# Redesigning a minibinder against a clover receptor kinase-like protein

The target was a receptor protein kinase-like protein from Trifolium, and the sequence used may represent just one domain of it.

Target sequence: MNSVKYSFVSNFYGPEIWALFLLSWGVIVGTQSTTITSQQLQAEANAILNSGWWNTSDAHFTISNCCNWLDISCNDDGSITAIHFAHVFQYPREDSSIHFATLNLTAFRNLESLIVLGNRLRGTIPEEIGLLTKLTHLDLSGNSLLGEIPHSIRNLRRLEYLDISLNNIQGFIPSELGFLTKITTLSLSHNRLKALRHLF

Starting design: SLLKRIKKLAEMAKQNLSPQEKKLIGLMSLELYNIAIEKARNGDDSEETKEVKEEARELAVELFKEYIEFVEKEKK

Co-folded model of the target and the binder:
């Protein structure tokens, strides 16, 4: 226990009080960040590194460096707030493609913007998209997505911009899109979507 | 033809483009790139296919970078 921080707290207060003080310090020093733990930051980094979306064959890639990547923006606590990905920026091989399911969306509790541009994203839009309740911008245009628009899209109450145009998305447009009251831009064009089902 | 289509997109990209127009033209350019990639995978090694592939990628990269830079400024 040679940390100056740890020794300082132990010297001024008893064990029970220094524990409460350390918890309070997290709240006082970084009020906007007190809702995120080191365990959650690790989950974010693991989701990025394990997704296969980024070329990680370079032995110098580490979990702690994701926030320095061109495609990733973080807040002051290191939590990921934006992923702005275009496969042509990462293009060392023409035969590479990415699948949406390999990115664990449940890890990104503070994500505000997800922009994935290009024809390389395969799979379906997962139901877990609805867990990204801080999203204001979702742009998946110009990809190879299939399946249906998940009903969980209704949970994206902060969404201002939704573009899933130029994909292979099918099925009916869910009526839940009508409840996204902050939407200023909505594009579903150039897909295989059908008009709304009989409402009742 | 693909070559005619990519040259038309490149000409349009010389205009003053809104961020949304940059994204749209970038996506159209990327579609042409993917078509050229498929032609090359199916054995088409013509100079036309190679030219479309290179020009379409470069145009998409340029326009996507400009669009993303605009989005990042709006968040600040």
């Amino acid at each position: 226990m040679n940390s100056v921080k740890y020794s300082f707290v132990s010297n001024f207060y008893g064990p029970e009080i220094w524990a409460l003080f350390l918890l309070s310090w997290g709240v006082i020093v970084g009020t906007q960040s007190t809702t995120i733990t080191s365990q959650q930051l690790q989950a974010e980094a693991n989701a990025i590194l394990n997704s296969g979306w980024w070329n990680t064959s370079d032995a110098h890639f580490t979990i702690s460096n994701c926030c320095n990547w061109l495609d990733i923006s973080c807040n002051d606590d290191g939590s990921i707030t934006a992923i702005h990905f275009a496969h042509v920026f990462q293009y060392p091989r023409e035969d590479s493609s990415i699948h949406f399911a390999t990115l664990n969306l449940t890890a990104f509790r503070n994500l505000e913007s997800l922009i994935v541009l290009g024809n390389r994203l395969r799979g379906t839009i997962p139901e877990e998209i609805g867990l990204l309740t801080k999203l204001t911008h979702l742009d998946l245009s110009g990809n190879s997505l299939l399946g249906e628009i998940p009903h969980s899209i209704r949970n994206l109450r902060r969404l201002e911009y939704l573009d899933i145009s130029l994909n292979n998305i099918q099925g009916f447009i869910p009526s839940e899109l009508g409840f996204l009251t902050k939407i200023t831009t909505l594009s579903l064009s150039h897909n295989r979507l059908k008009a709304l089902r009989h409402l009742f | 033809s693909l070559l005619k289509r990519i040259k038309k997109l490149a000409e349009m990209a010389k205009q003053n483009l809104s961020p949304q127009e940059k994204k749209l033209i970038g996506l159209m350019s990327l579609e042409l790139y993917n078509i050229a990639i498929e032609k090359a995978r199916n054995g088409d090694d013509s100079e036309e296919t190679k030219e479309v592939k290179e020009e379409a990628r470069e145009l998409a990269v340029e326009l996507f970078k400009e669009y993303i830079e605009f989005v990042e400024k709006e968040k600040k």

The starting design was a helical minibinder of 76 residues that had no reliable position on the target. All structures here were computed rather than measured, so every effect on binding is a prediction. Each variant was built on the running best and compared with it. Replacements always refer to the binder.

1. The first variant, K23->E + K53->H, changed a lysine in the binder's second helix and another in its third. Neither had identifiable partners, since the binder's placement was uncertain. Swapped into the starting design, the pair impaired predicted binding and was dropped. The variant had no dependable pose either, so the loss could not be traced to a contact or to either replacement.

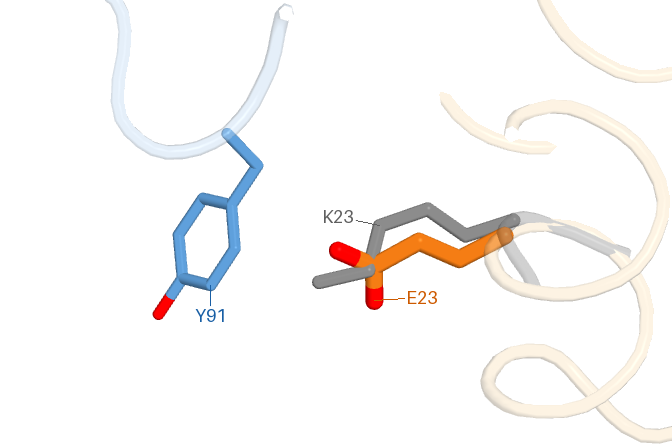
K23->E near target Y91, with the old binder laid onto the new pose; close-ups show the old side chain in gray, the new one in orange and target residues in blue. Dashes in these pictures mark polar contacts in a single prediction; only those that persist from model to model count as bonds in the text.

2. V71->A trimmed a third-helix valine that likewise had no known partner. When introduced into this binder, it had little effect on predicted binding. The placement remained unresolved, so the result said little about what this position needed, and the valine stayed.

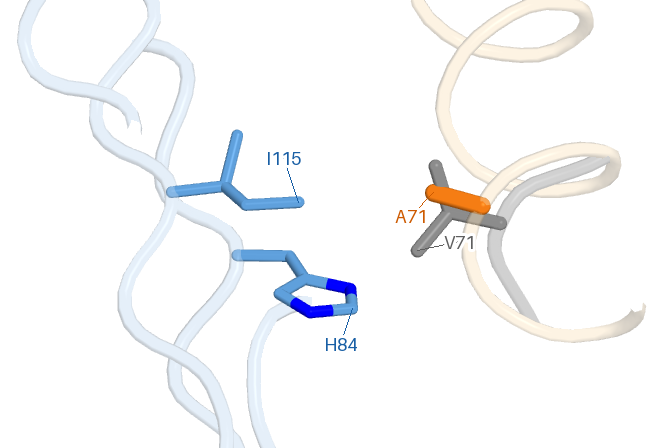
V71->A with target residues H84 and I115.

3. K23->L exchanged the second-helix lysine, its contacts still unknown, for an uncharged, hydrophobic side chain. Relative to the running best, predicted binding deteriorated, and the replacement was discarded. Both variants that removed this positive charge had fared worse, though no trustworthy pose showed why.

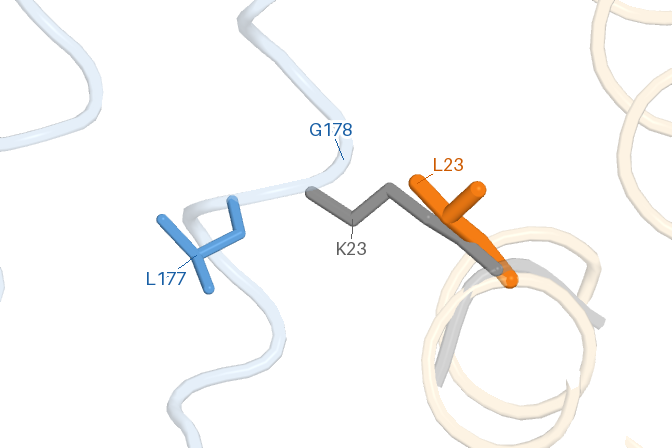
K23->L near target L177 and G178, with the old binder laid onto the new pose.

4. Y67->E put an acid in place of a third-helix tyrosine with no established contacts. With this replacement, binding was expected to weaken, and the tyrosine was retained. Glutamate offers much less surface for packing than an aromatic ring, but with the binder still unplaced, that explanation was only a guess.

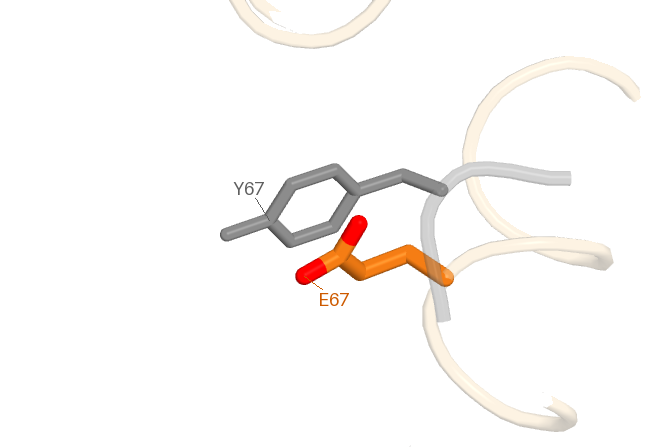
Y67->E with the old binder laid onto the new pose and no target residue close enough to draw.

5. E72->K reversed a charge in the third helix, where the glutamate had no assignable partner. The variant's predicted affinity increased, and it became the running best. The binder now took a credible pose, with K72 packed against the target's H84. Lysine's long hydrocarbon stem may have suited the histidine ring, or losing a negative charge may have helped. That contact alone hardly explained why the whole binder settled.

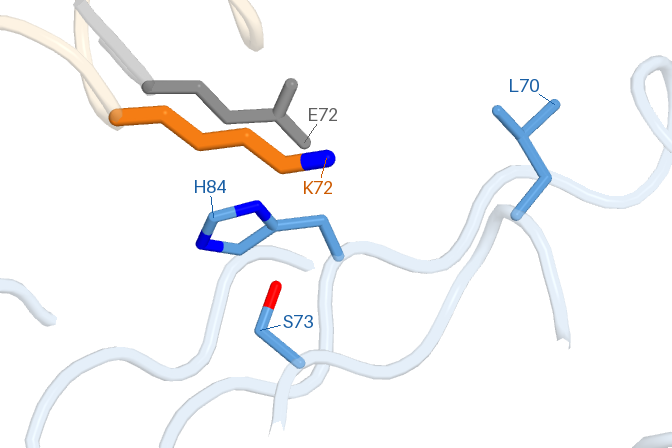
E72->K with target residues L70, S73 and H84.

6. R57->Q shortened a third-helix arginine that packed against target V88 and hydrogen-bonded to its backbone. Swapped into the running best, it left predicted binding about the same and was not adopted. Glutamine made no lasting contact with the target, and the binder's Q20 lost its hydrogen bond to target Y161. Apparently neither that bond nor the arginine's contacts were essential.

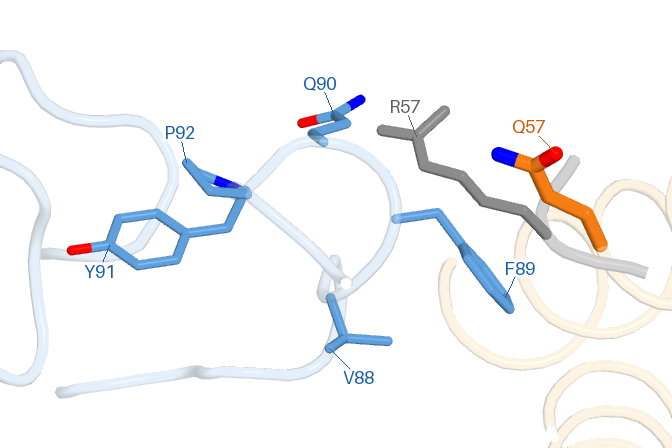
R57->Q with target residues V88, F89, Q90, Y91 and P92.

7. R57->L + F64->Y changed the same arginine beside target V88, along with a third-helix phenylalanine nestled against target A86, V88, F89 and L117. Introduced together, they impaired predicted binding and were set aside. The pose became uncertain again. Tyrosine's hydroxyl could have been awkward in that hydrophobic patch, but the leucine might also have been responsible.

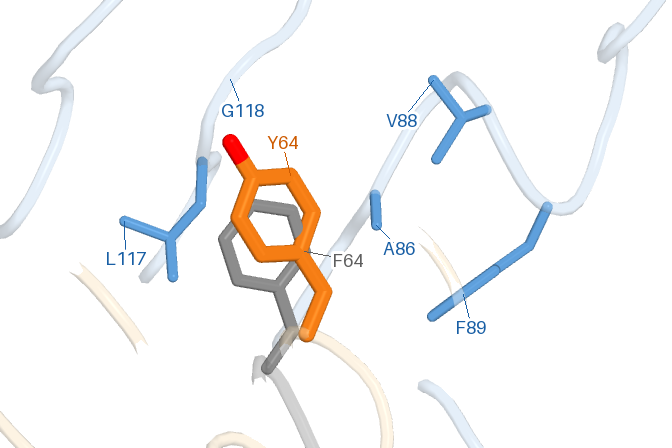
F64->Y with target residues A86, V88, F89, L117 and G118.

8. N34->W + R41->K altered two second-helix residues near target R120. The asparagine only grazed it, while the binder's arginine held a like charge close by. Relative to the running best, predicted binding improved, and both replacements were carried forward. W34 lay against target H87, N119 and R120 and hydrogen-bonded to N119. K41 had no persistent partner, and binder Q20 lost its bond to Y161. The broad ring probably added useful packing, and repulsion from R120 may have eased, but the two effects were not separated.

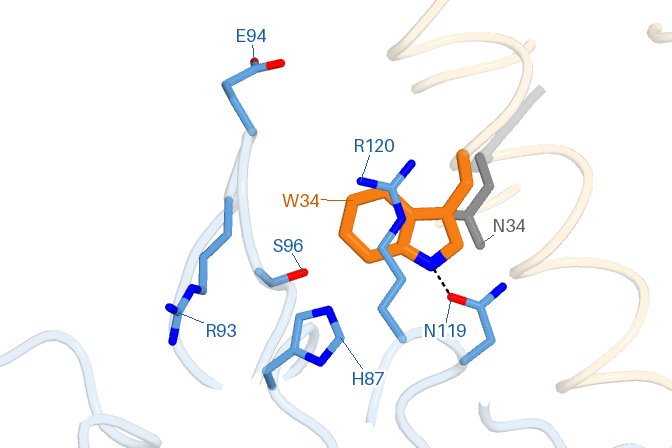
N34->W with target residues H87, R93, E94, S96, N119 and R120.

9. K23->M addressed a lysine whose surroundings were now visible. It formed salt bridges with target D139 and D163, hydrogen-bonded to S141 and Y161, and packed against L117 and D139. With methionine there, binding was expected to weaken sharply, and the lysine stayed. The binder no longer held a reliable pose. Methionine is similarly long and flexible but uncharged, which suggested that this acidic spot needed the amino group. The earlier results with glutamate and leucine fitted that reading.

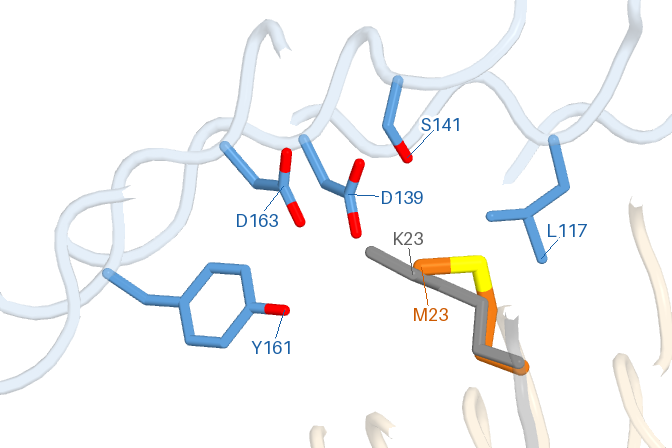
K23->M with target residues L117, D139, S141, Y161 and D163.

10. L30->S put a small polar residue in the second helix, where leucine had rested against target V88, G118 and N119. The variant's predicted affinity increased, making it the running best. S30 hydrogen-bonded to the backbone of G118, as did the binder's W34. Binder E31 gained a salt bridge with R120 and Q20 recovered its bond to Y161, although Y67 lost its packing against target I115. A smaller side chain plausibly let the helix settle against the loop and reach its backbone.

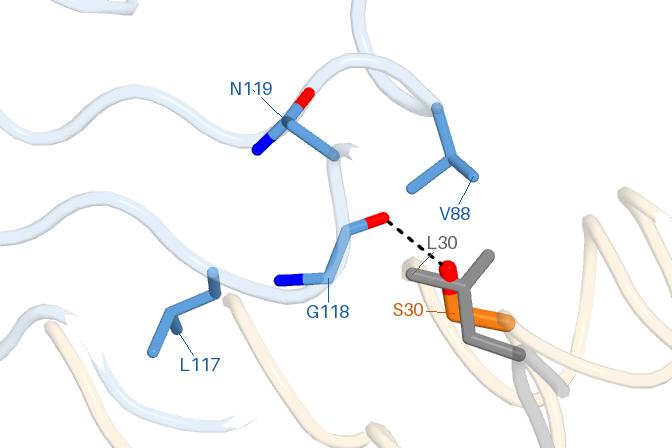
L30->S with target residues V88, L117, G118 and N119.

11. K23->T + F64->Y changed both the lysine paired with target D139 and D163 and the phenylalanine touching A86, F89 and L117. Swapped into the running best, the pair greatly impaired predicted binding and was rejected. T23 merely brushed L117, with none of the lysine's polar contacts, and Y64 kept A86 and L117 but lost F89. Binder Y67 regained I115, while Q20 lost its bond to Y161. Given the methionine result, removing the lysine was probably enough to explain the drop, leaving the tyrosine's share unknown.

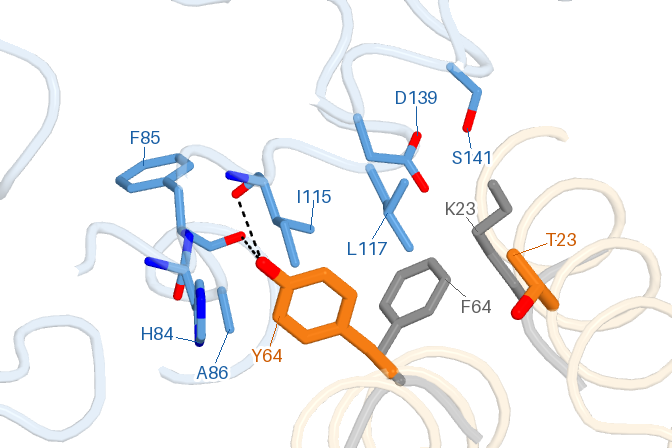
F64->Y and K23->T with target residues H84, F85, A86, I115, L117, D139 and S141.

12. K53->H, this time alone, replaced a third-helix lysine that formed a salt bridge with target E94. When introduced into this binder, it made no clear difference to predicted binding, so K53 remained. The histidine found no stable partner, while binder W34 picked up packing against S96. Salt bridges were evidently unequal in value, and this one, to a target loop, seemed dispensable.

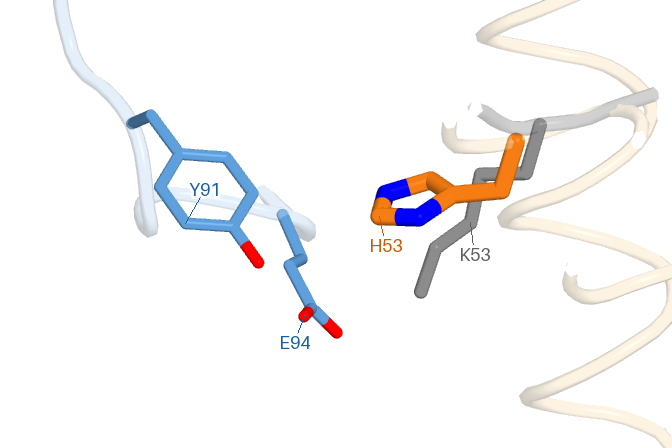
K53->H with target residues Y91 and E94.

13. W34->F reduced the ring that packed against target N119 and R120 and hydrogen-bonded to the G118 backbone. Relative to the running best, predicted binding was essentially unchanged, and tryptophan was kept. Phenylalanine could not make the hydrogen bond, but it touched H87, S96, N119 and R120, and binder A60 came against V88. Aromatic packing appeared to matter more here than that particular bond.

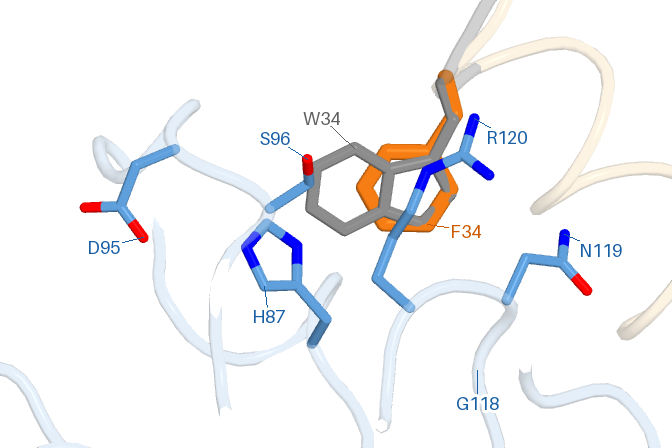
W34->F with target residues H87, D95, S96, G118, N119 and R120.

14. V71->K placed a long, charged side chain where valine packed against target I115. With this replacement, binding was expected to weaken, and it was not kept. K71 still touched I115 and binder K72 gained a hydrogen bond to the L70 backbone, but binder Y67 lost its bond to D139. Since alanine had been tolerated, albeit before the pose settled, the likely trouble was extra length or charge beside a hydrophobic strand residue.

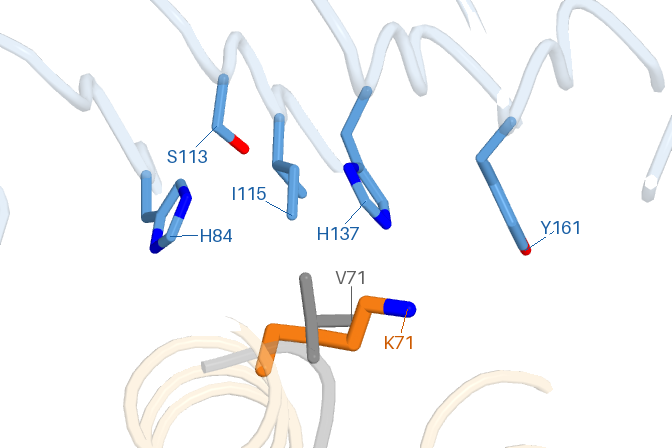
V71->K with target residues H84, S113, I115, H137 and Y161.

15. I68->S replaced a branched third-helix residue that leaned on target H84. The variant's predicted affinity increased, and it became the running best. Serine stayed against H84 and added a hydrogen bond to it. Binder Y67 regained I115 and V71 reached H84, while L27 lost contact with target G142. A small hydroxyl-bearing residue probably matched the histidine better and made room for its neighbors to pack.

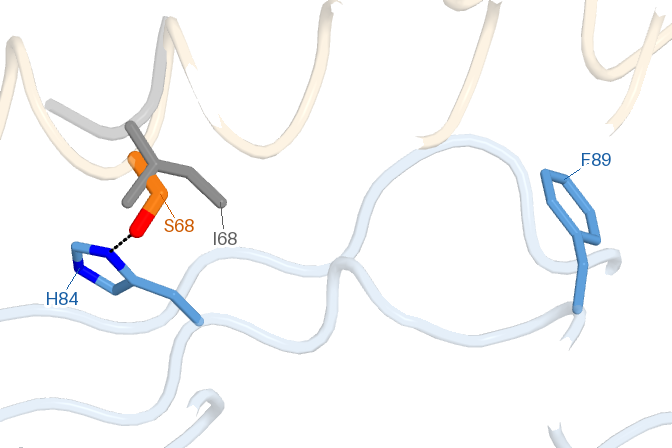
I68->S with target residues H84 and F89.

16. V61->L + K75->Q changed two third-helix positions. The valine touched target F89, and the lysine formed a salt bridge with E112 and a hydrogen bond with T136. Swapped into the running best, the pair boosted predicted binding and was kept. L61 extended its packing to Q90 as well as F89. Q75 preserved the bond to T136 and traded the salt bridge for a hydrogen bond to the E112 backbone. Either leucine's longer reach or glutamine's neutral amide could have supplied the gain.

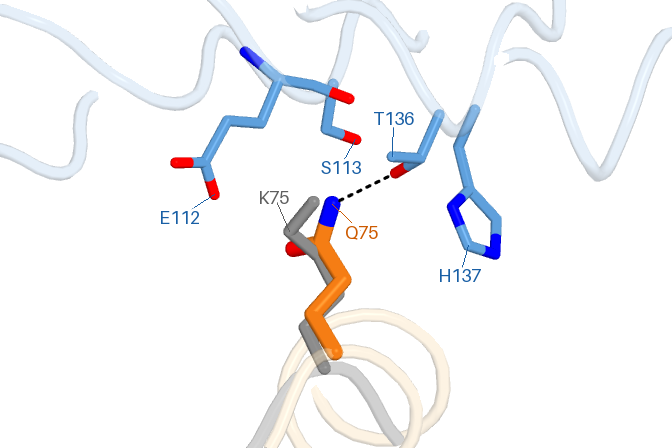
K75->Q with target residues E112, S113, T136 and H137.

That variant was the best overall, carrying L30->S + N34->W + R41->K + V61->L + I68->S + E72->K + K75->Q. Its predicted binding was far better than the starting design's, with a well-defined interface along the second and third helices.

Final design: SLLKRIKKLAEMAKQNLSPQEKKLIGLMSSELYWIAIEKAKNGDDSEETKEVKEEARELALELFKEYSEFVKKEQK

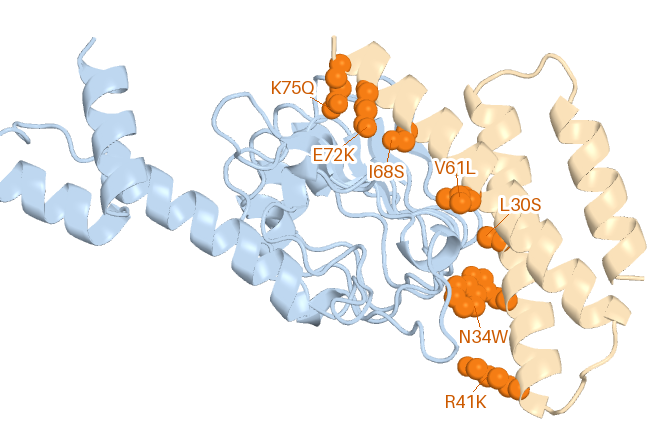
The final complex, with the target in pale blue, the binder in pale orange and side chains that differ from the start as orange spheres.

Above all, the predictions favored a lysine at binder position 23, facing target D139 and D163. Nearby, binder Y67 hydrogen-bonded to D139 and Y161 while packing against I115 and L117. The hydrophobic surface at target F89 and L117 was covered by the binder's L27, Y33, A60, L61 and F64, though none was tested alone.

Along the target's G118 to R120 loop, the predictions favored a small serine at binder position 30 and an aromatic ring at 34, with E31 pairing with R120. Around target H84, they favored serine at 68, a compact residue at 71 and lysine over glutamate at 72. Glutamine at 75 suited target E112 and T136, though its benefit was never separated from that of L61. Positions 53 and 57 each tolerated a replacement that gave up their contacts.

The predictions argued against removing the charge at 23, putting an acid at 67 or putting lysine at 71, and they disfavored the bulkier hydrophobic residues originally at 30 and 68. Tyrosine at 64 remained suspect, having appeared only in poorer variants that also carried another replacement.